User: A helical surface that sets greasy side chains among charged ones is hard to bind. A binder has to bury the greasy patches without stranding the charges, and each loop must match its own stretch. Take a nanobody against the DUF4089 domain-containing protein from Hyphomicrobiales. What does each mutation do?
Target sequence: MTGPDNPLAPPQAPDPAEAARQIAVTAATLTELAQQAGLEIVARLLNLVRIEAEIKLSEVKFRPPVDSSPHNKS
Starting nanobody: QVQLQESGGGSVQPGGSLTLSCAASGYTDGIYLEGWFRQAPGKENEGVAAILTKYGHLTYADSVKGRFTISRDNAKDTVYLRMNSLKPEDTAIYYCASDDILISRGNEWDYWGQGTQVTVSS

Predicted structure:
């Protein structure tokens, strides 16, 4: 449970740019680990996750969601 | 230190064309999102076009699709915005911007040029 002590409340959504950045960085690290361990298929799948996360991050930074972040209003 | 320098702004009549250039220096090993924003008098800054250089991924504002084209000369670290079929509502200060997307946090881009004026007089 990621929210406060209210089990009926919906989970808070992460900031999409920060989530995409964390996924991209984490997937890059996991790709390197898989490559070093000889886990070739795992590495290829993680690299696809990394690529998609980096692309999504670029889209979100160009066109941030309105009202999903207090810093998106100018 | 990353530095961005815009050029190519000016005045044109409606229907005219201009090409803006943004020369970058000081890039490190990073994943850079590069692009153009604009701010018209009394209006908020808005994204115009961007390129994610690593993959060649292009993004455009809906208001400029089909009229504007972003491109990059990788040998010169220079980004171009070709603007065709210009309209009075395209009048604005255009800013080149760049961001190391895996290092930078939040929605703001880290590096900005000084801006170049584009005026489309009716």
């Amino acid at each position: 449970m990621t929210g406060p002590d209210n089990p009926l409340a919906p989970p808070q959504a992460p900031d999409p740019a920060e989530a995409a950045r964390q996924i991209a960085v984490t997937a890059a690290t996991l790709t390197e680990l898989a490559q070093q361990a000889g886990l070739e298929i795992v590495a290829r799948l993680l690299n696809l996750v990394r690529i998609e996360a980096e692309i999504k991050l670029s889209e979100v930074k160009f066109r941030p969601p309105v009202d999903s972040s207090p810093h998106n209003k100018s | 230190q990353v530095q961005l320098q815009e050029s190519g702004g000016g005045s044109v009549q409606p229907g005219g064309s201009l090409t803006l250039s943004c020369a970058a220096s000081g890039y490190t090993d990073g994943i850079y999102l590069e692009g153009w924003f604009r701010q018209a008098p009394g209006k908020e800054n808005e994204g115009v076009a961007a390129i994610l250089t690593k993959y060649g991924h292009l993004t455009y504002a809906d208001s400029v699709k089909g009229r504007f084209t972003i491109s990059r000369d990788n040998a010169k670290d220079t980004v171009y915005l070709r603007m065709n079929s210009l309209k009075p509502e395209d009048t604005a200060i255009y800013y080149c911007a760049s961001d190391d997307i895996l290092i930078s946090r939040g929605n703001e881009w880290d590096y900005w040029g000084q801006g170049t004026q584009v005026t489309v007089s009716s």

Model: All the structures and binding outcomes here are computer predictions drawn from modelled interfaces; none has been measured. Residues are numbered straight along each chain, not by an antibody scheme. Each mutant is compared with the parent, the best design so far, and replaces it only if predicted to be better. In the starting model, CDR1 and CDR2 cover the target's I51, E54, I55, S58 and F62, while CDR3 reaches R21, V25, L57, K61 and P64.

User: Begin in CDR2, where L52 packs on the target's I55 and S58. What about L52H?

Model: L52H is expected to be a much weaker binder, so the parent stays. The leucine lies against I55 and S58, whereas the model finds no reliable placement for the histidine. A likely reason is that a more polar ring is a poor partner for greasy I55.

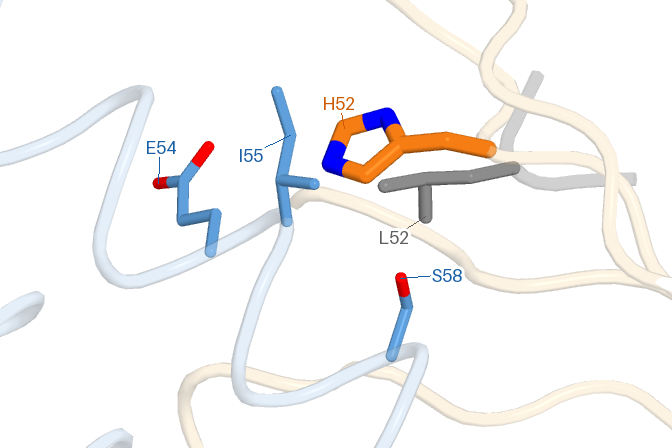
L52H beside the target's E54, I55 and S58, with the old side chain in gray, the new one in orange and the target in blue. The close-ups each come from a single predicted structure, whose polar contacts are dashed; the text follows the consensus of the predictions, so the two can differ.

User: Now CDR3. L102 packs on the target's V25, and its backbone H-bonds to R21. What does L102G do?

Model: It gives a predicted loss, and L102 is kept. Glycine has no side chain to pack on V25, which probably accounts for some of the drop. The mutant's pose is also uncertain, so the fate of the backbone H-bond to R21 is unclear.

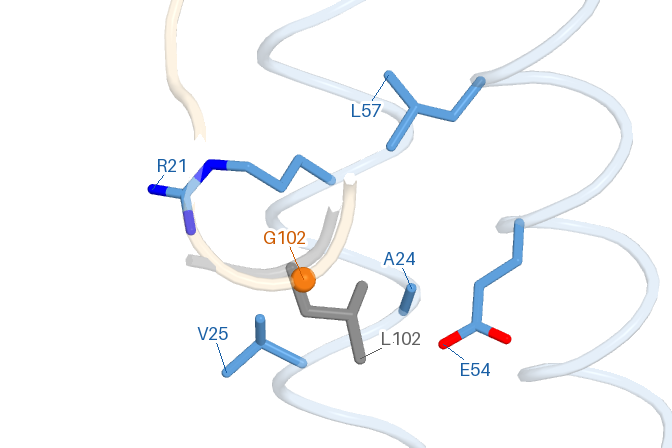
L102G near the target's R21, A24, V25, E54 and L57.

User: What if the same position gets a large aromatic instead, L102F?

Model: Predicted affinity is much lower, and the parent is unchanged. Phenylalanine is as greasy as this spot could ask for, yet the model can't place it with confidence. Its bulk may be the trouble, since leucine already fits against V25.

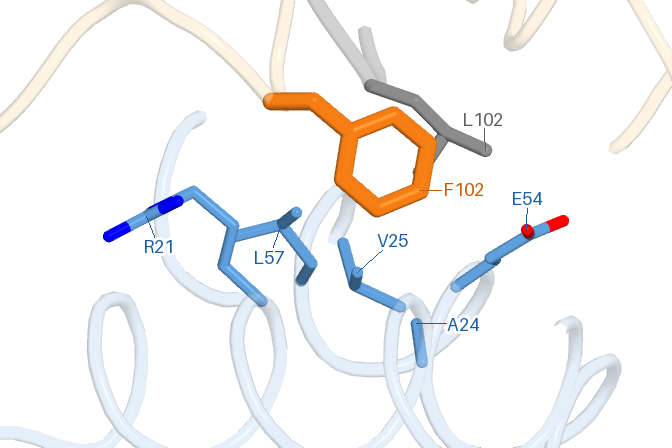
L102F near the target's R21, A24, V25, E54 and L57.

User: And L102Y, which adds a hydroxyl to that ring?

Model: L102Y is computed to be highly unfavorable, and leucine remains. Again no dependable pose emerges. Tyrosine is at least as bulky as phenylalanine, so the same inference about size covers both.

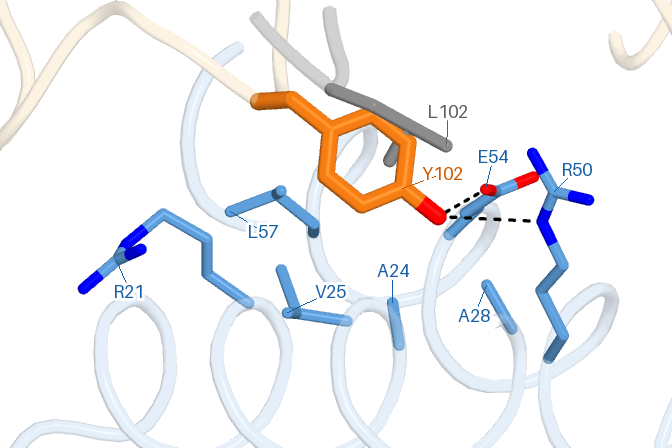
L102Y near the target's R21, A24, V25, A28, R50, E54 and L57.

User: Further along CDR3, N107 packs only on the target's P64. What about N107Y?

Model: N107Y is superior by the score, a plain gain, and becomes the new parent. The tyrosine packs on D15, A17, V60, P64, P65 and S68 of the target, and its side chain H-bonds to D15 and to the backbone of A17. The binder's S104 loses its H-bond to K61, while I101 now packs on K61. A broad ring that is also polar at its tip probably suits this mix of prolines and polar groups.

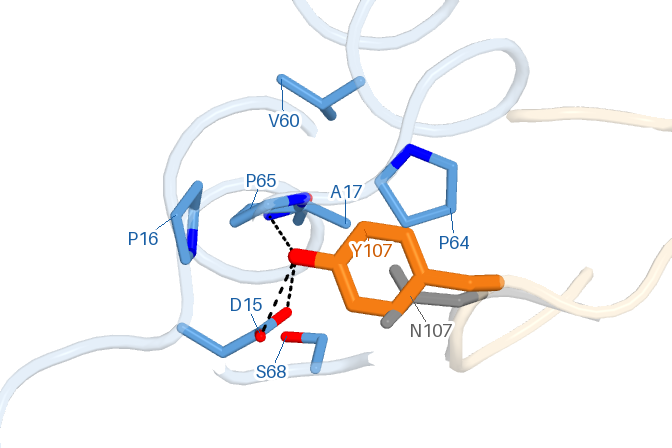
N107Y beside the target's D15, P16, A17, V60, P64, P65 and S68.

User: I103, also in CDR3, has no steady contact with the target. Does I103V matter?

Model: The score hardly moves, so the mutation isn't carried forward. Valine makes no steady contact either. Y95 and W112 of the binder now pack on the target's K73, but with no predicted benefit.

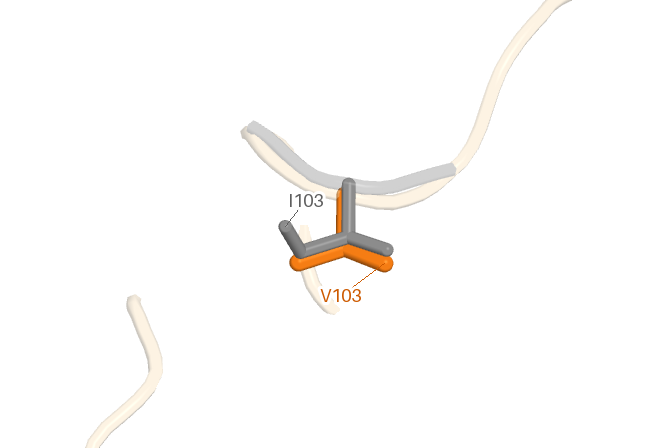
I103V, with no target residue close enough to be drawn.

User: In CDR1, I31 packs on the target's E54. What happens with I31Q?

Model: Predicted affinity is about level, and the parent keeps its isoleucine. Glutamine swaps packing on E54 for an H-bond to it. L102 also gains packing on E54, but K54 of the binder loses its salt bridge there and Y55 no longer packs on I55. These gains and losses may simply offset one another.

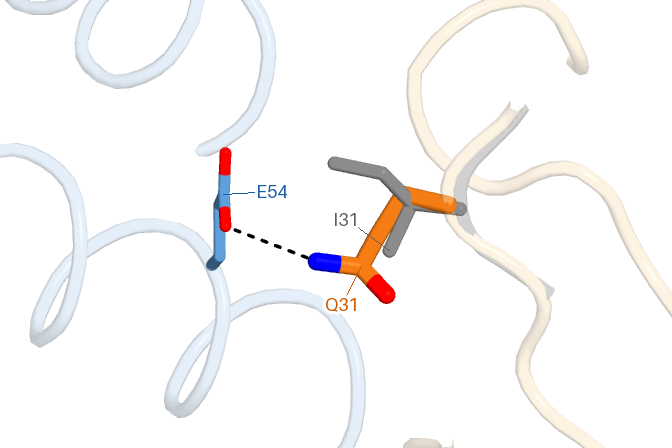
I31Q beside the target's E54.

User: T53 in CDR2 doesn't steadily touch the target. What about T53I?

Model: T53I is computed to be favorable, a plain gain, and joins N107Y in the parent. The contacts don't explain it: isoleucine has no steady contact with the target either, and nothing else at the interface is seen to change.

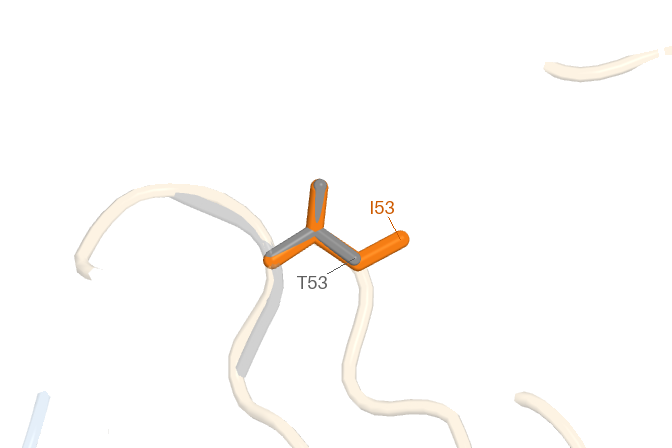
T53I, with no target residue close enough to be drawn.

User: Its neighbor Y55 packs on the target's I51, E54 and I55 and H-bonds to E54. Does Y55F, which removes only the hydroxyl, change much?

Model: Y55F is expected to be a weaker binder, so tyrosine stays. The ring still packs on I51 and E54, but the H-bond to E54 and the packing on I55 are gone. Losing the one polar group that could satisfy E54 is a plausible cause.

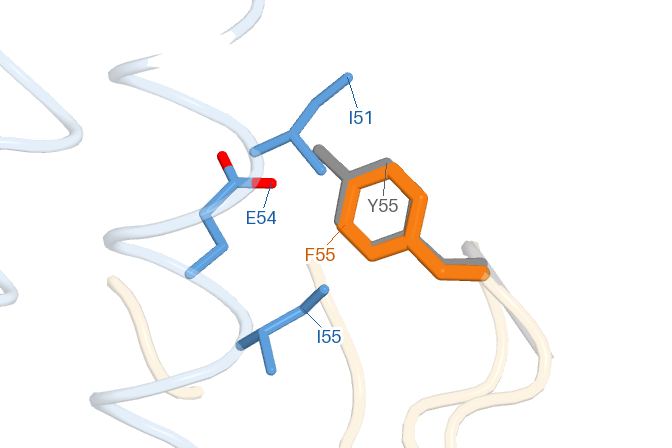
Y55F beside the target's I51, E54 and I55.

User: Back to CDR1: what if I31 is cut down, I31A?

Model: It brings a large predicted loss, and I31 is retained. The parent's isoleucine packs on E54, but the shorter alanine has no confident placement. Since I31Q held level, reach toward E54 seems to matter more here than greasiness.

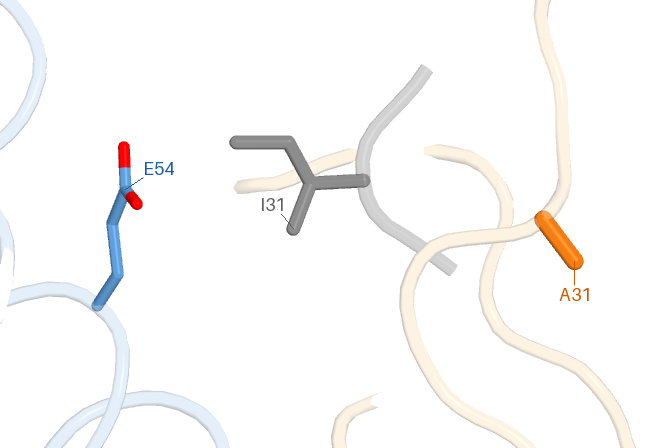
I31A laid onto the earlier design's pose, beside the target's E54.

User: Y55 sits near an acid, so how about a positive charge there, Y55K?

Model: Y55K is inferior by the score, and the parent stands. The lysine does form a salt bridge with E54, but it sits near the like-charged R50 and gives up the tyrosine's packing on I51 and I55. The binder's K54 loses its own salt bridge with E54, so one bridge largely replaces another. Small gains elsewhere, including L52 and I101 packing on E54, don't rescue it.

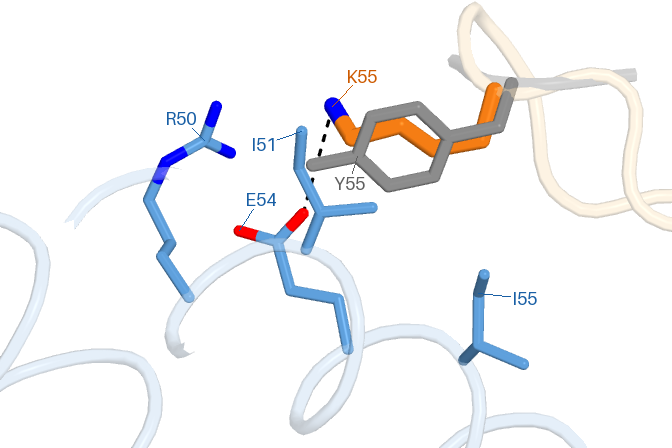
Y55K beside the target's R50, I51, E54 and I55.

User: In CDR3, R105 forms a salt bridge with the target's E18 and packs on R21, despite the like charge. What does R105K do?

Model: R105K comes out about even, and arginine is kept. Lysine loses both the salt bridge and the packing, yet remains close to R21's like charge. Y107 also stops packing on S68. The arginine's contacts therefore appear to add little to the predicted binding.

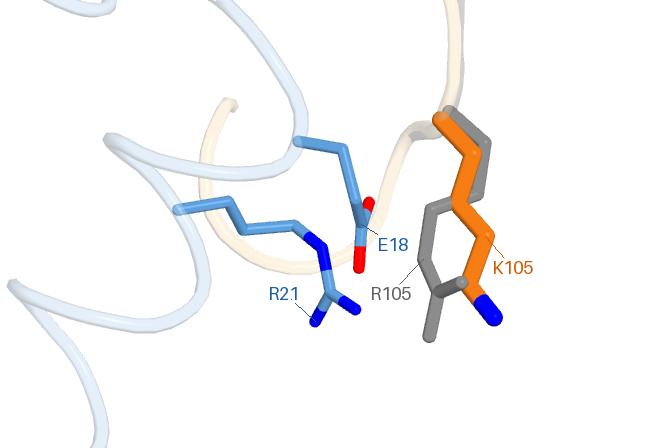
R105K beside the target's E18 and R21.

User: T59, at the far end of CDR2, packs on the target's F62. Would T59I change the result?

Model: There is no real change by the score, so threonine stays. Isoleucine packs on S58 and E59 as well as F62, and I101 picks up packing on E54. More contact doesn't bring a better prediction here, perhaps because some of it sets a greasy chain against polar or charged neighbors.

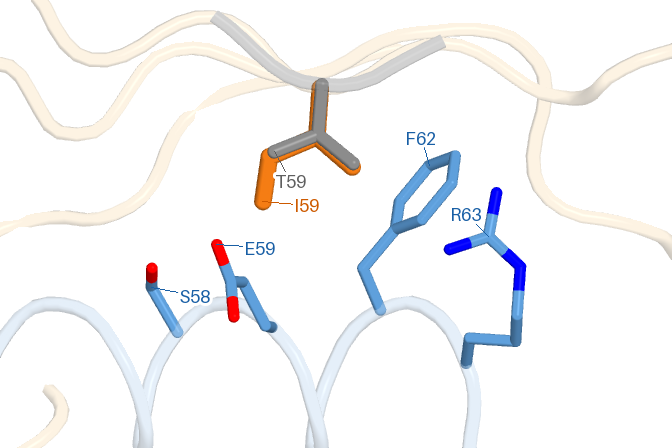
T59I beside the target's S58, E59, F62 and R63.

User: Return to Y107, now part of the parent. What about an acid there, Y107D?

Model: Y107D gives a predicted loss, and the tyrosine remains. Aspartate keeps only slight contact with P64 and S68, losing the H-bonds to D15 and A17 and most of the packing. It is probably too small to cover the surface that the ring covers.

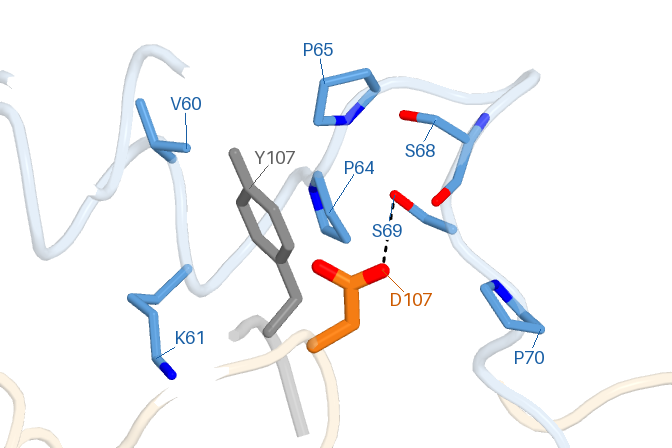
Y107D near the target's V60, K61, P64, P65, S68, S69 and P70.

User: Next door, the backbone of G106 H-bonds to the target's K61. What does G106I do?

Model: G106I is predicted to bind less well, and glycine is kept. The backbone H-bond to K61 survives, and the isoleucine packs on A17, E18 and R21. In exchange, R105 loses its contacts with E18 and R21. That can't be the whole story, because R105K gave up much the same at no cost; the contacts leave the loss partly unexplained.

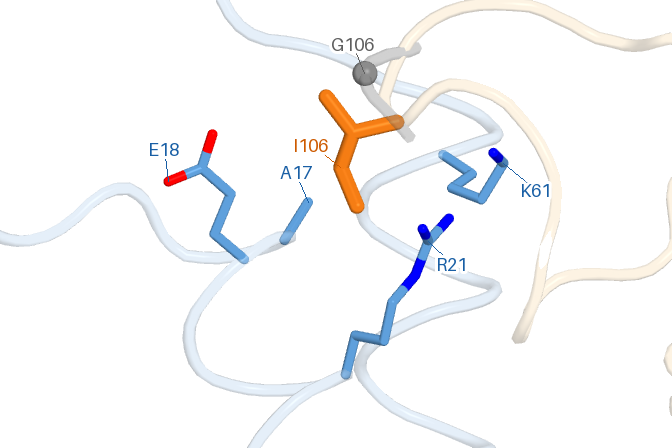
G106I beside the target's A17, E18, R21 and K61.

User: And Y107N, which puts the original asparagine back into the current parent?

Model: Predicted affinity is lower, so Y107 stays. Asparagine packs on P64 alone, and the H-bonds to D15 and to the backbone of A17 disappear. Like aspartate, it is likely too short to span this site.

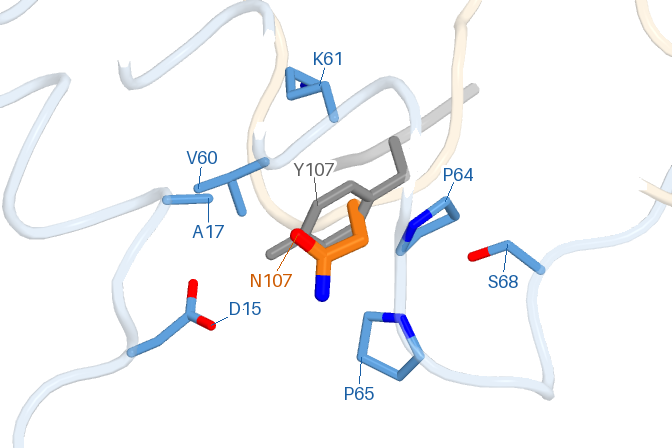
Y107N near the target's D15, A17, V60, K61, P64, P65 and S68.

User: L52 once more, this time with a large ring: L52W?

Model: L52W is computed to be strongly unfavorable, and the parent is unchanged. Tryptophan packs on E54, L57 and S58 and H-bonds to the backbone of E54, but the whole binder shifts. I31 moves from E54 to V25, K54 loses its salt bridge with E54, and Y55 loses its H-bond there. The ring is probably too big for leucine's place.

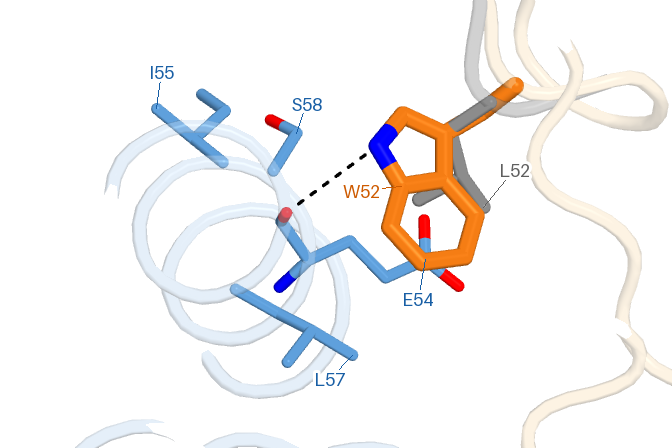
L52W, with the old binder laid onto the new pose, beside the target's E54, I55, L57 and S58.

User: Which design is best overall, then?

Model: The parent carrying N107Y and T53I. Together they make it a much stronger predicted binder than the starting nanobody, and its modelled interface is confident.
Best design: QVQLQESGGGSVQPGGSLTLSCAASGYTDGIYLEGWFRQAPGKENEGVAAILIKYGHLTYADSVKGRFTISRDNAKDTVYLRMNSLKPEDTAIYYCASDDILISRGYEWDYWGQGTQVTVSS

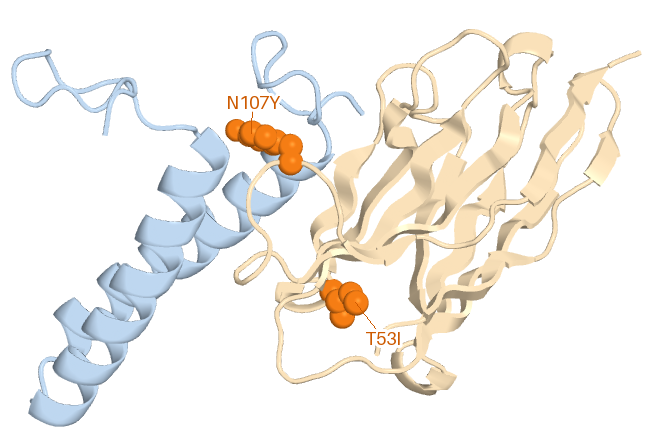
The whole final complex, with the target in pale blue, the binder in pale orange and the side chains that differ from the start as orange spheres.

User: What does this target want from a binder?

Model: The predictions favor a medium-sized greasy side chain at two positions: L52 against I55 and S58, and L102 against V25. Histidine and tryptophan fail at 52; glycine, phenylalanine and tyrosine fail at 102. Around E54, they favor tyrosine at 55, which offers both a ring and a hydroxyl, and a side chain at 31 long enough to reach the acid, whether isoleucine or glutamine. At 107, a tyrosine that spans D15, A17 and the prolines is favored over short asparagine or aspartate. Glycine is the better choice at 106, though the reason is only partly clear.

Positions 59, 103 and 105 tolerate the single changes tried. Isoleucine at 53 helps in the prediction without a visible contact, so it is a result to keep, not a rule to generalize. What to avoid is trimming the side chains that reach the target, forcing large rings into leucine's places, or trading tyrosine's packing for charge alone. Extra contacts are no guarantee of a better predicted binder.